The target was an SCP2 domain-containing protein.

Target sequence: MNKRMVLGSDEYLSKFKEKINSDKEYAELASSVDDSYTLVLQSEPDKGIQETRVVGFEIKEGKMTDIWTGERETSFILSAPYRVWVDILLGKIGANRAFITRKLSIKGNMPRLLKTAKATDKLVTLLRELPTEFHGEYKSKSFG

Starting nanobody, numbered sequentially rather than by an antibody scheme: EVQLVESGGGLVQAGGSLRLSCVASGITIRDSLLAWYRQPPGNERDWVATIENDETDYADSVKGRFTVSRDNAKNTLYLQMNSLEPEDTATYYCWDFYNDIWGQGTLVTVSS

Computed backbone of the complex, before any changes:
């Protein structure tokens, strides 16, 4: 059995929530967060990413209270091609840098999002601890 | 009394070089995400370059000509601009992302 979890699968999302909710540092950094997020992993058919994938989650008082697949109305919408999400998870670019360099598109209240930038960095660090399998041509970059 | 102050702008001939500085006071830039933006006359402010720790990113229009760097001991961000073109004419701003503070800008004019 493959010990890696496919990015965005039900197993991956369950472990993501568990990882976030067990981390004391994240709880402190995100203690004032009360927001929800939609992540859009845009398709790249020429790279074997045939469909856009959408996941969402909600953070309240340092805890992830819900996580789901598909679209819901959320405080923020973060969109980028699948490759950008791969680069973020591999540590090739930070999420905040991806936003500034316009590789990651964000819709929502920008001043409020900027105040949570350190919590975002910690969340990505925690995601990098999950054994992850990517899709399509990016399978060769899978880790863990 | 937190501020960012840019300097080093001026008039330069096409093909020339300038080095911009951005001195921070009241805050430290050591662990921050820093960026240069520019606003050409009559246009919106555009991203130019970013530095976080030792990692840098550049807009396609300046790659290979501009270099962003910083000196943490002097609390200063730099932009070395080489092979300047008239299209580089703009007011240049520095931005500290984590502290959400902008400088007031320094004008660079590149004549043909």
């Amino acid at each position: 059995m493959n010990k890696r979890m496919v990015l965005g699968s039900d197993e991956y999302l369950s472990k993501f929530k568990e990882k976030i909710n067990s981390d004391k540092e994240y709880a402190e950094l995100a203690s004032s967060v009360d927001d929800s997020y939609t992540l859009v992993l845009q398709s790249e058919p020429d790279k074997g990413i045939q469909e856009t994938r959408v996941v969402g989650f909600e953070i309240k008082e340092g805890k992830m209270t819900d996580i789901w697949t598909g679209e819901r109305e959320t405080s923020f919408i973060l969109s980028a091609p699948y490759r950008v999400w791969v680069d973020i998870l591999l540590g090739k670019i930070g999420a905040n840098r991806a936003f500034i360099t316009r590789k990651l598109s964000i819709k929502g209240n920008m001043p409020r999002l900027l105040k949570t930038a350190k919590a975002t960095d910690k969340l990505v660090t925690l995601l990098r601890e999950l054994p992850t399998e990517f899709h399509g041509e990016y399978k060769s970059k899978s880790f863990g | 009394e937190v501020q960012l102050v840019e300097s080093g702008g001026g008039l330069v001939q096409a093909g020339g070089s300038l080095r911009l500085s951005c001195v921070a006071s009241g805050i430290t830039i050591r662990d921050s995400l820093l960026a240069w933006y520019r606003q050409p006359p009559g246009n919106e402010r555009d991203w130019v370059a970013t530095i976080e720790n030792d990692e840098t990113d550049y807009a396609d229009s300046v790659k290979g000509r501009f270099t962003v760097s910083r000196d943490n001991a002097k609390n200063t961000l730099y932009l070395q601009m080489n092979s300047l073109e008239p299209e580089d004419t703009a007011t240049y701003y520095c931005w500290d992302f984590y502290n959400d503070i902008w400088g007031q800008g320094t004008l660079v004019t590149v004549s043909s």

All structures and effects on binding were computed from a model's assessment of the interface, and none was measured.

## Step 1: E55→R + D57→L

After E55→R + D57→L, the binder was predicted to hold the target far more loosely than the starting design, which remained the incumbent. Both acidic CDR2 residues had formed salt bridges with target R97, and D57 had also touched target T101. The variant could not be placed reliably, probably because it removed both negative charges and set a positive one beside the target's arginine.

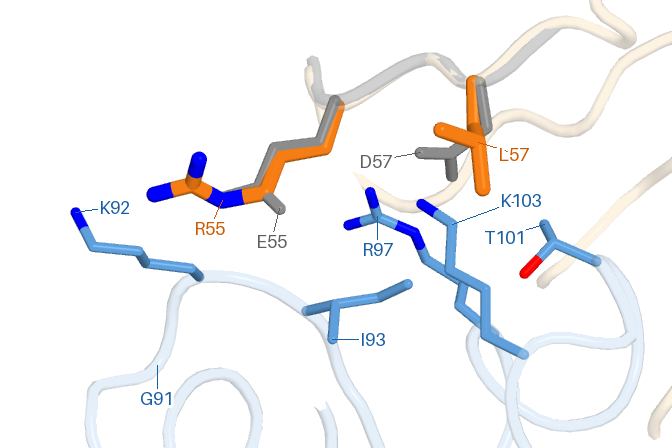
D57→L + E55→R overlaid on the earlier design's pose, with old side chains in gray, new ones in orange and target residues, including R97, T101 and K103, in blue. These views use one predicted model apiece and draw its polar contacts as dashes; the text goes by what most predictions agree on, which may be fewer bonds.

## Step 2: W95→M + Y98→F

Versus the incumbent, W95→M + Y98→F was predicted to bind better, and both CDR3 substitutions were carried forward. Binder W95 had rested against target I100 and L114, whereas M95 made no lasting contact. Binder Y98 had hydrogen-bonded to target N96 and D121; F98, lacking the hydroxyl, lay against target A117, K118 and D121. Binder F97 left target N96 and A117, while binder D100 gained a salt bridge to target K115. The new packing and charge pair may have outweighed the losses.

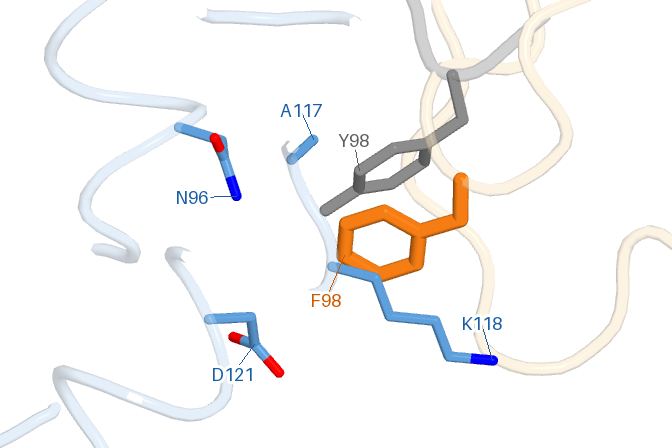
Y98→F with target N96, A117, K118 and D121.

## Step 3: L33→G + F97→Y

In the L33→G + F97→Y variant, modelled binding was far weaker than in the incumbent, and the pair was discarded. Binder L33 in CDR1 had contacted target N96, R97 and I100, and binder F97 had met target I100 and L114. No dependable complex emerged. Glycine may have left a gap, and tyrosine may have brought a hydroxyl onto a nonpolar surface.

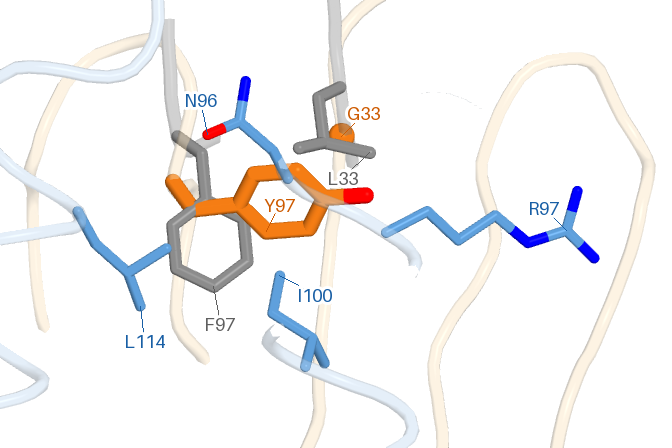
F97→Y + L33→G with target N96, R97, I100 and L114.

## Step 4: F97→Y + F98→L

Given F97→Y + F98→L, the variant was expected to fall far short of the incumbent in binding and was dropped. The two phenylalanines had together covered target I100, L114, A117, K118 and D121. Where their replacements sat was uncertain, so either the added hydroxyl or the loss of a flat ring could have been responsible.

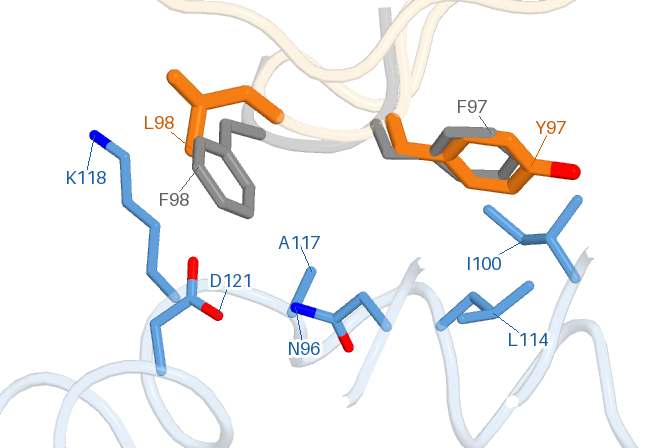
F97→Y + F98→L with target I100, L114, A117, K118 and D121.

## Step 5: E52→Q + F98→I

The prediction was that E52→Q + F98→I greatly weakened binding, so the incumbent stayed. Binder E52 in CDR2 had touched target R97 while lying near the like charge of target D121. Glutamine could have eased that repulsion but also lost attraction to the arginine, and branched isoleucine may have fitted poorly where the ring had met target A117, K118 and D121. The model gave no reliable arrangement to distinguish these effects.

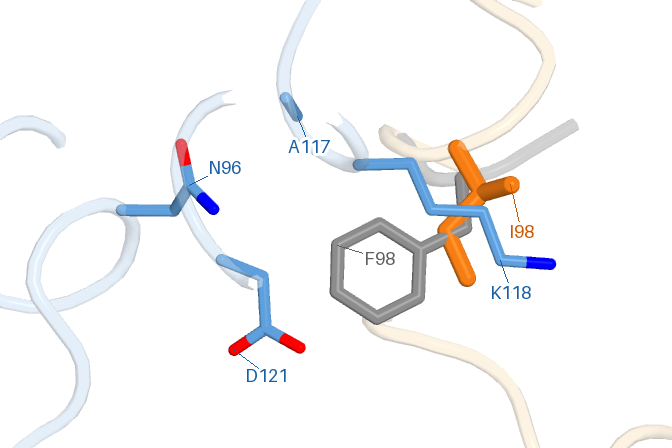
F98→I overlaid on the earlier design's pose, with target N96, A117, K118 and D121.

## Step 6: D57→N + D100→E

After D57→N + D100→E, the binder's computed hold was far looser than the incumbent's, and neither substitution was kept. Binder D57 had formed salt bridges with target R97 and K103, and binder D100 with target K115. Although both changes were conservative, the variant found no convincing position. Asparagine removed a charge and glutamate lengthened a side chain, either of which could have disrupted the pairing.

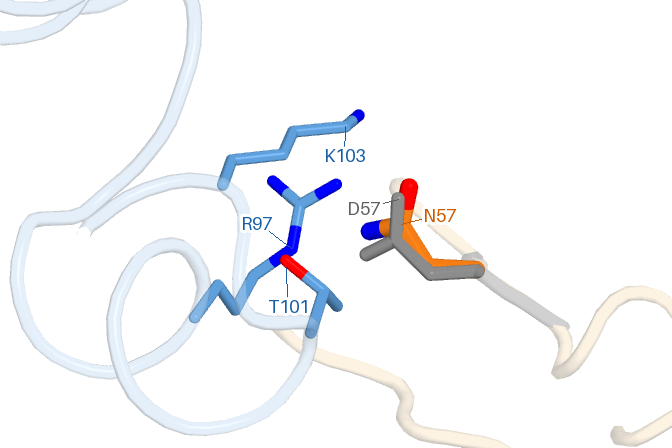
D57→N overlaid on the earlier design's pose, with target R97, T101 and K103.

## Step 7: F98→N + D100→G

Versus the incumbent, F98→N + D100→G was predicted to bind far worse and was rejected. It removed both the ring against target A117, K118 and D121 and the carboxylate paired with target K115. The new contacts could not be established, but CDR3 had plausibly lost much of its grip on this helical stretch.

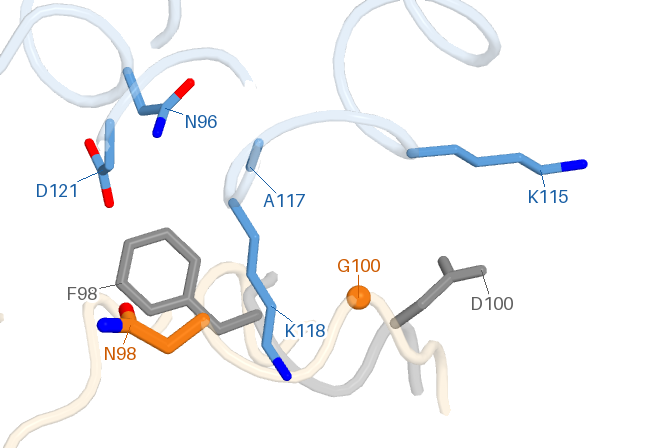
F98→N + D100→G with target K115, A117, K118 and D121.

## Step 8: E55→A + F97→H

In the E55→A + F97→H variant, predicted binding was far stronger, and this design became the incumbent. Binder E55 had by then only grazed target R97, as did A55, so the glutamate was probably dispensable. Binder H97 kept the phenylalanine's contact with target L114 but not with target I100, which binder L33 also left. These contacts did not explain the gain, and neither substitution could be credited alone.

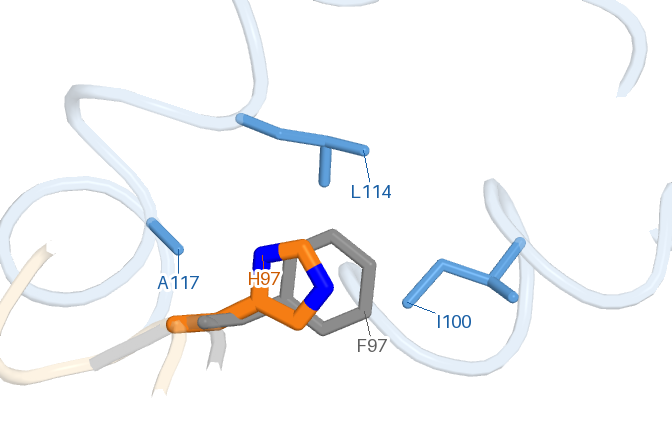
F97→H with target I100, L114 and A117.

## Step 9: D57→E + H97→Y

Given D57→E + H97→Y, binding was expected to fall far below that of the incumbent, which was retained. Binder D57 had paired with target R97 and touched target T101, while binder H97 had met target L114. Like the earlier variants with tyrosine at binder position 97, this one lacked a trustworthy pose. That pattern suggested a poor fit for tyrosine, although the longer glutamate could also have misplaced its charge.

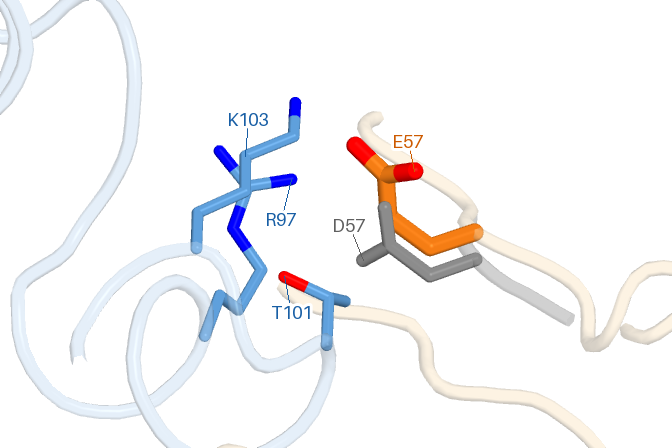
D57→E with target R97, T101 and K103.

## Step 10: H97→F + F98→Y

The model indicated that H97→F + F98→Y weakened binding, and these reversions were not adopted. Binder F97 reached target I100 as well as L114, and binder Y98 touched the same residues as F98 had. Target I100 regained binder L33 but lost binder T50. The contacts offered no clear cause, though the result agreed with steps 2 and 8, which had included the opposite substitutions.

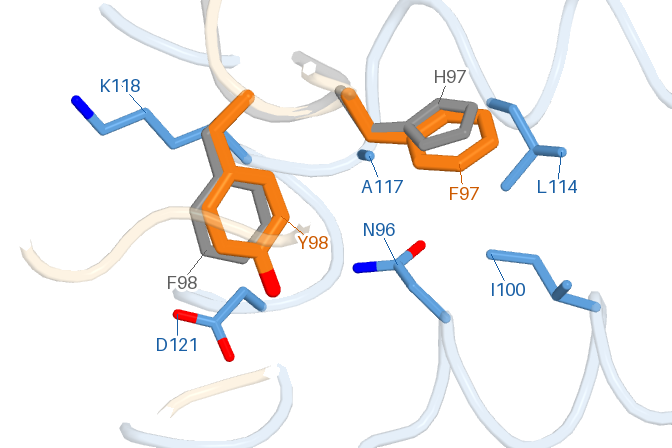
F98→Y + H97→F with target I100, L114, A117, K118 and D121.

## Step 11: F98→W + D100→G

After F98→W + D100→G, the binder was predicted to hold on far more loosely, leaving the incumbent in place. Binder W98 kept target A117 and K118 but lost D121, and binder G100 only brushed target K115, without a salt bridge. In the binder's framework, Y37 now met target M110 and L114, and R45 met target P111. Meanwhile, binder L33 left target N96 and R97, and binder E52 left that arginine too. The binder appeared to have shifted, gaining contacts that did not repay those lost.

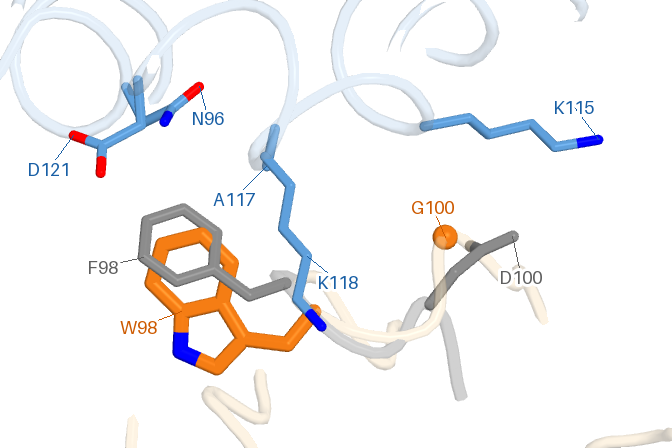
F98→W + D100→G with target K115, A117, K118 and D121.

## Step 12: T50→L + N53→G

Versus the incumbent, T50→L + N53→G was computed to bind better, and both CDR2 substitutions were carried forward. Binder T50 had touched only target I100, whereas L50 also reached target R97. That arginine gained contact with binder A55 and lost it with binder L33. Binder position 53 made no persistent contact before or after. The larger, nonpolar leucine plausibly improved packing, although glycine could have helped by altering the loop.

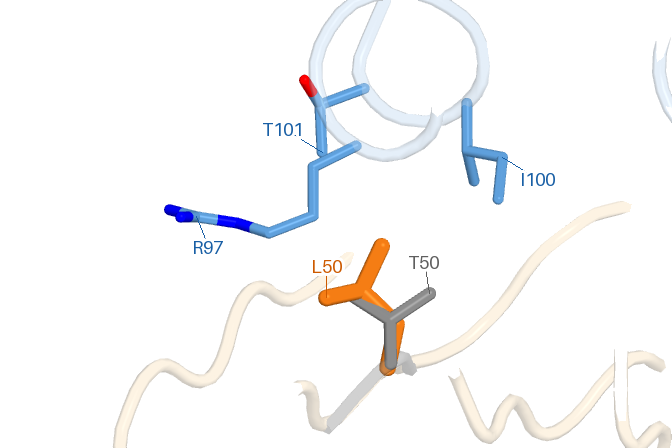
T50→L with target R97, I100 and T101.

## Step 13: L50→T + H97→F

In the L50→T + H97→F variant, modelled binding was far weaker, so the incumbent stood. Binder positions 50 and 55 both lost their packing against target R97, while binder L33 regained target I100. Binder F97 touched target I100 and L114, just as H97 did in the incumbent. Poorer packing around the arginine probably contributed, and the size of the loss, together with steps 8 and 10, suggested that histidine also mattered.

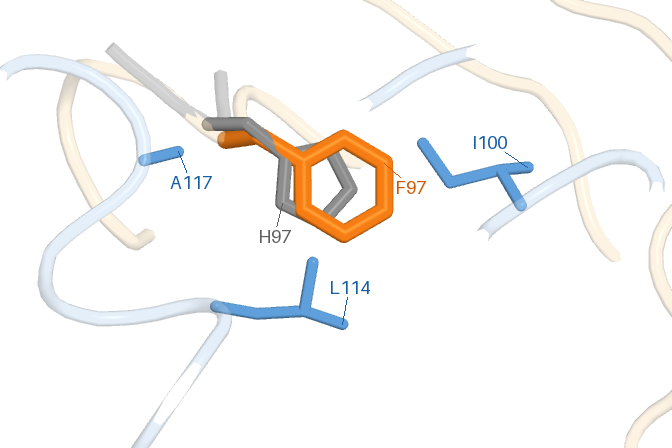
H97→F with target I100, L114 and A117.

## Step 14: L50→F + A55→W

Given L50→F + A55→W, the variant was expected to trail the incumbent in binding by a wide margin and was set aside. Binder L50 and A55 had both lain against target R97, with L50 also touching target I100. No credible binding geometry was found, perhaps because two bulky rings crowded the space around the arginine.

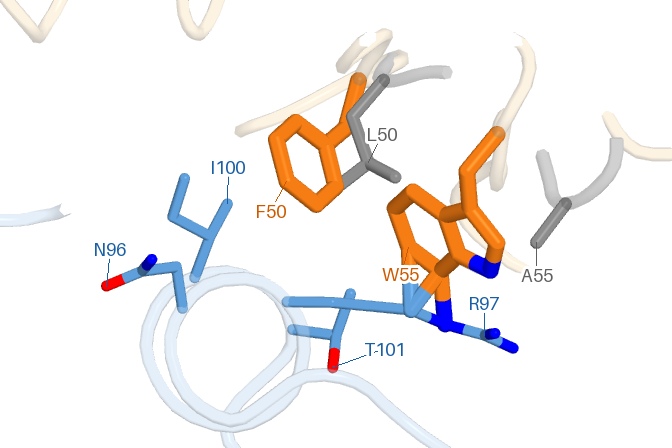
L50→F + A55→W with target N96, R97, I100 and T101.

## Step 15: L33→R + D100→G

The prediction was that L33→R + D100→G sharply weakened binding, and the incumbent was kept. Binder L33 had contacted target N96, and binder D100 had paired with target K115. The variant's placement was unresolved. A new positive charge near target R97 and the loss of the salt bridge were both plausible causes.

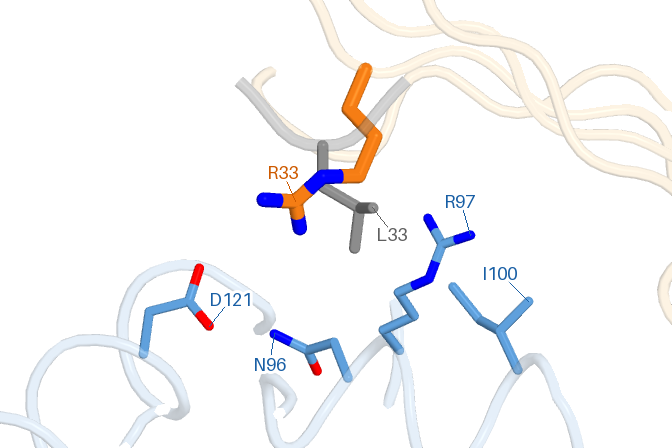
L33→R with target N96, R97, I100 and D121.

## The final design and what the predictions favored

The best design came from step 12 and was predicted to bind far better than the start. It carried T50→L + N53→G + E55→A + W95→M + F97→H + Y98→F, and its interface was modelled with confidence.

Final sequence: EVQLVESGGGLVQAGGSLRLSCVASGITIRDSLLAWYRQPPGNERDWVALIEGDATDYADSVKGRFTVSRDNAKNTLYLQMNSLEPEDTATYYCMDHFNDIWGQGTLVTVSS

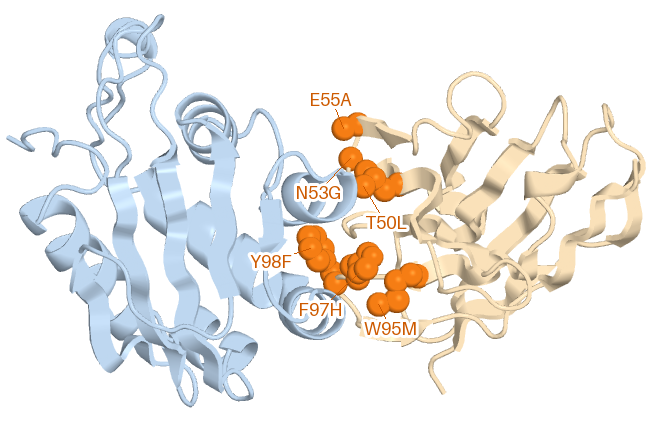
The whole final complex, with the target in pale blue, the binder in pale orange and side chains that differ from the start as orange spheres.

The predictions favored aspartates at binder positions 57 and 100, paired with target R97 and K115, respectively. Around target N96, R97, I100 and T101, they favored nonpolar packing from binder L33, L50, a small A55 and framework W47, which was never varied. In CDR3, they favored histidine at 97 against target I100 and L114, and phenylalanine at 98 against target A117, K118 and D121.

They disfavored replacing either aspartate, even conservatively, and placing arginine or bulky rings at the tested positions near target R97. Glycine at binder position 33, tyrosine at 97 and every replacement tried for F98 also appeared only in designs predicted to bind more weakly. Because substitutions always came in pairs, these preferences for individual positions remained inferences.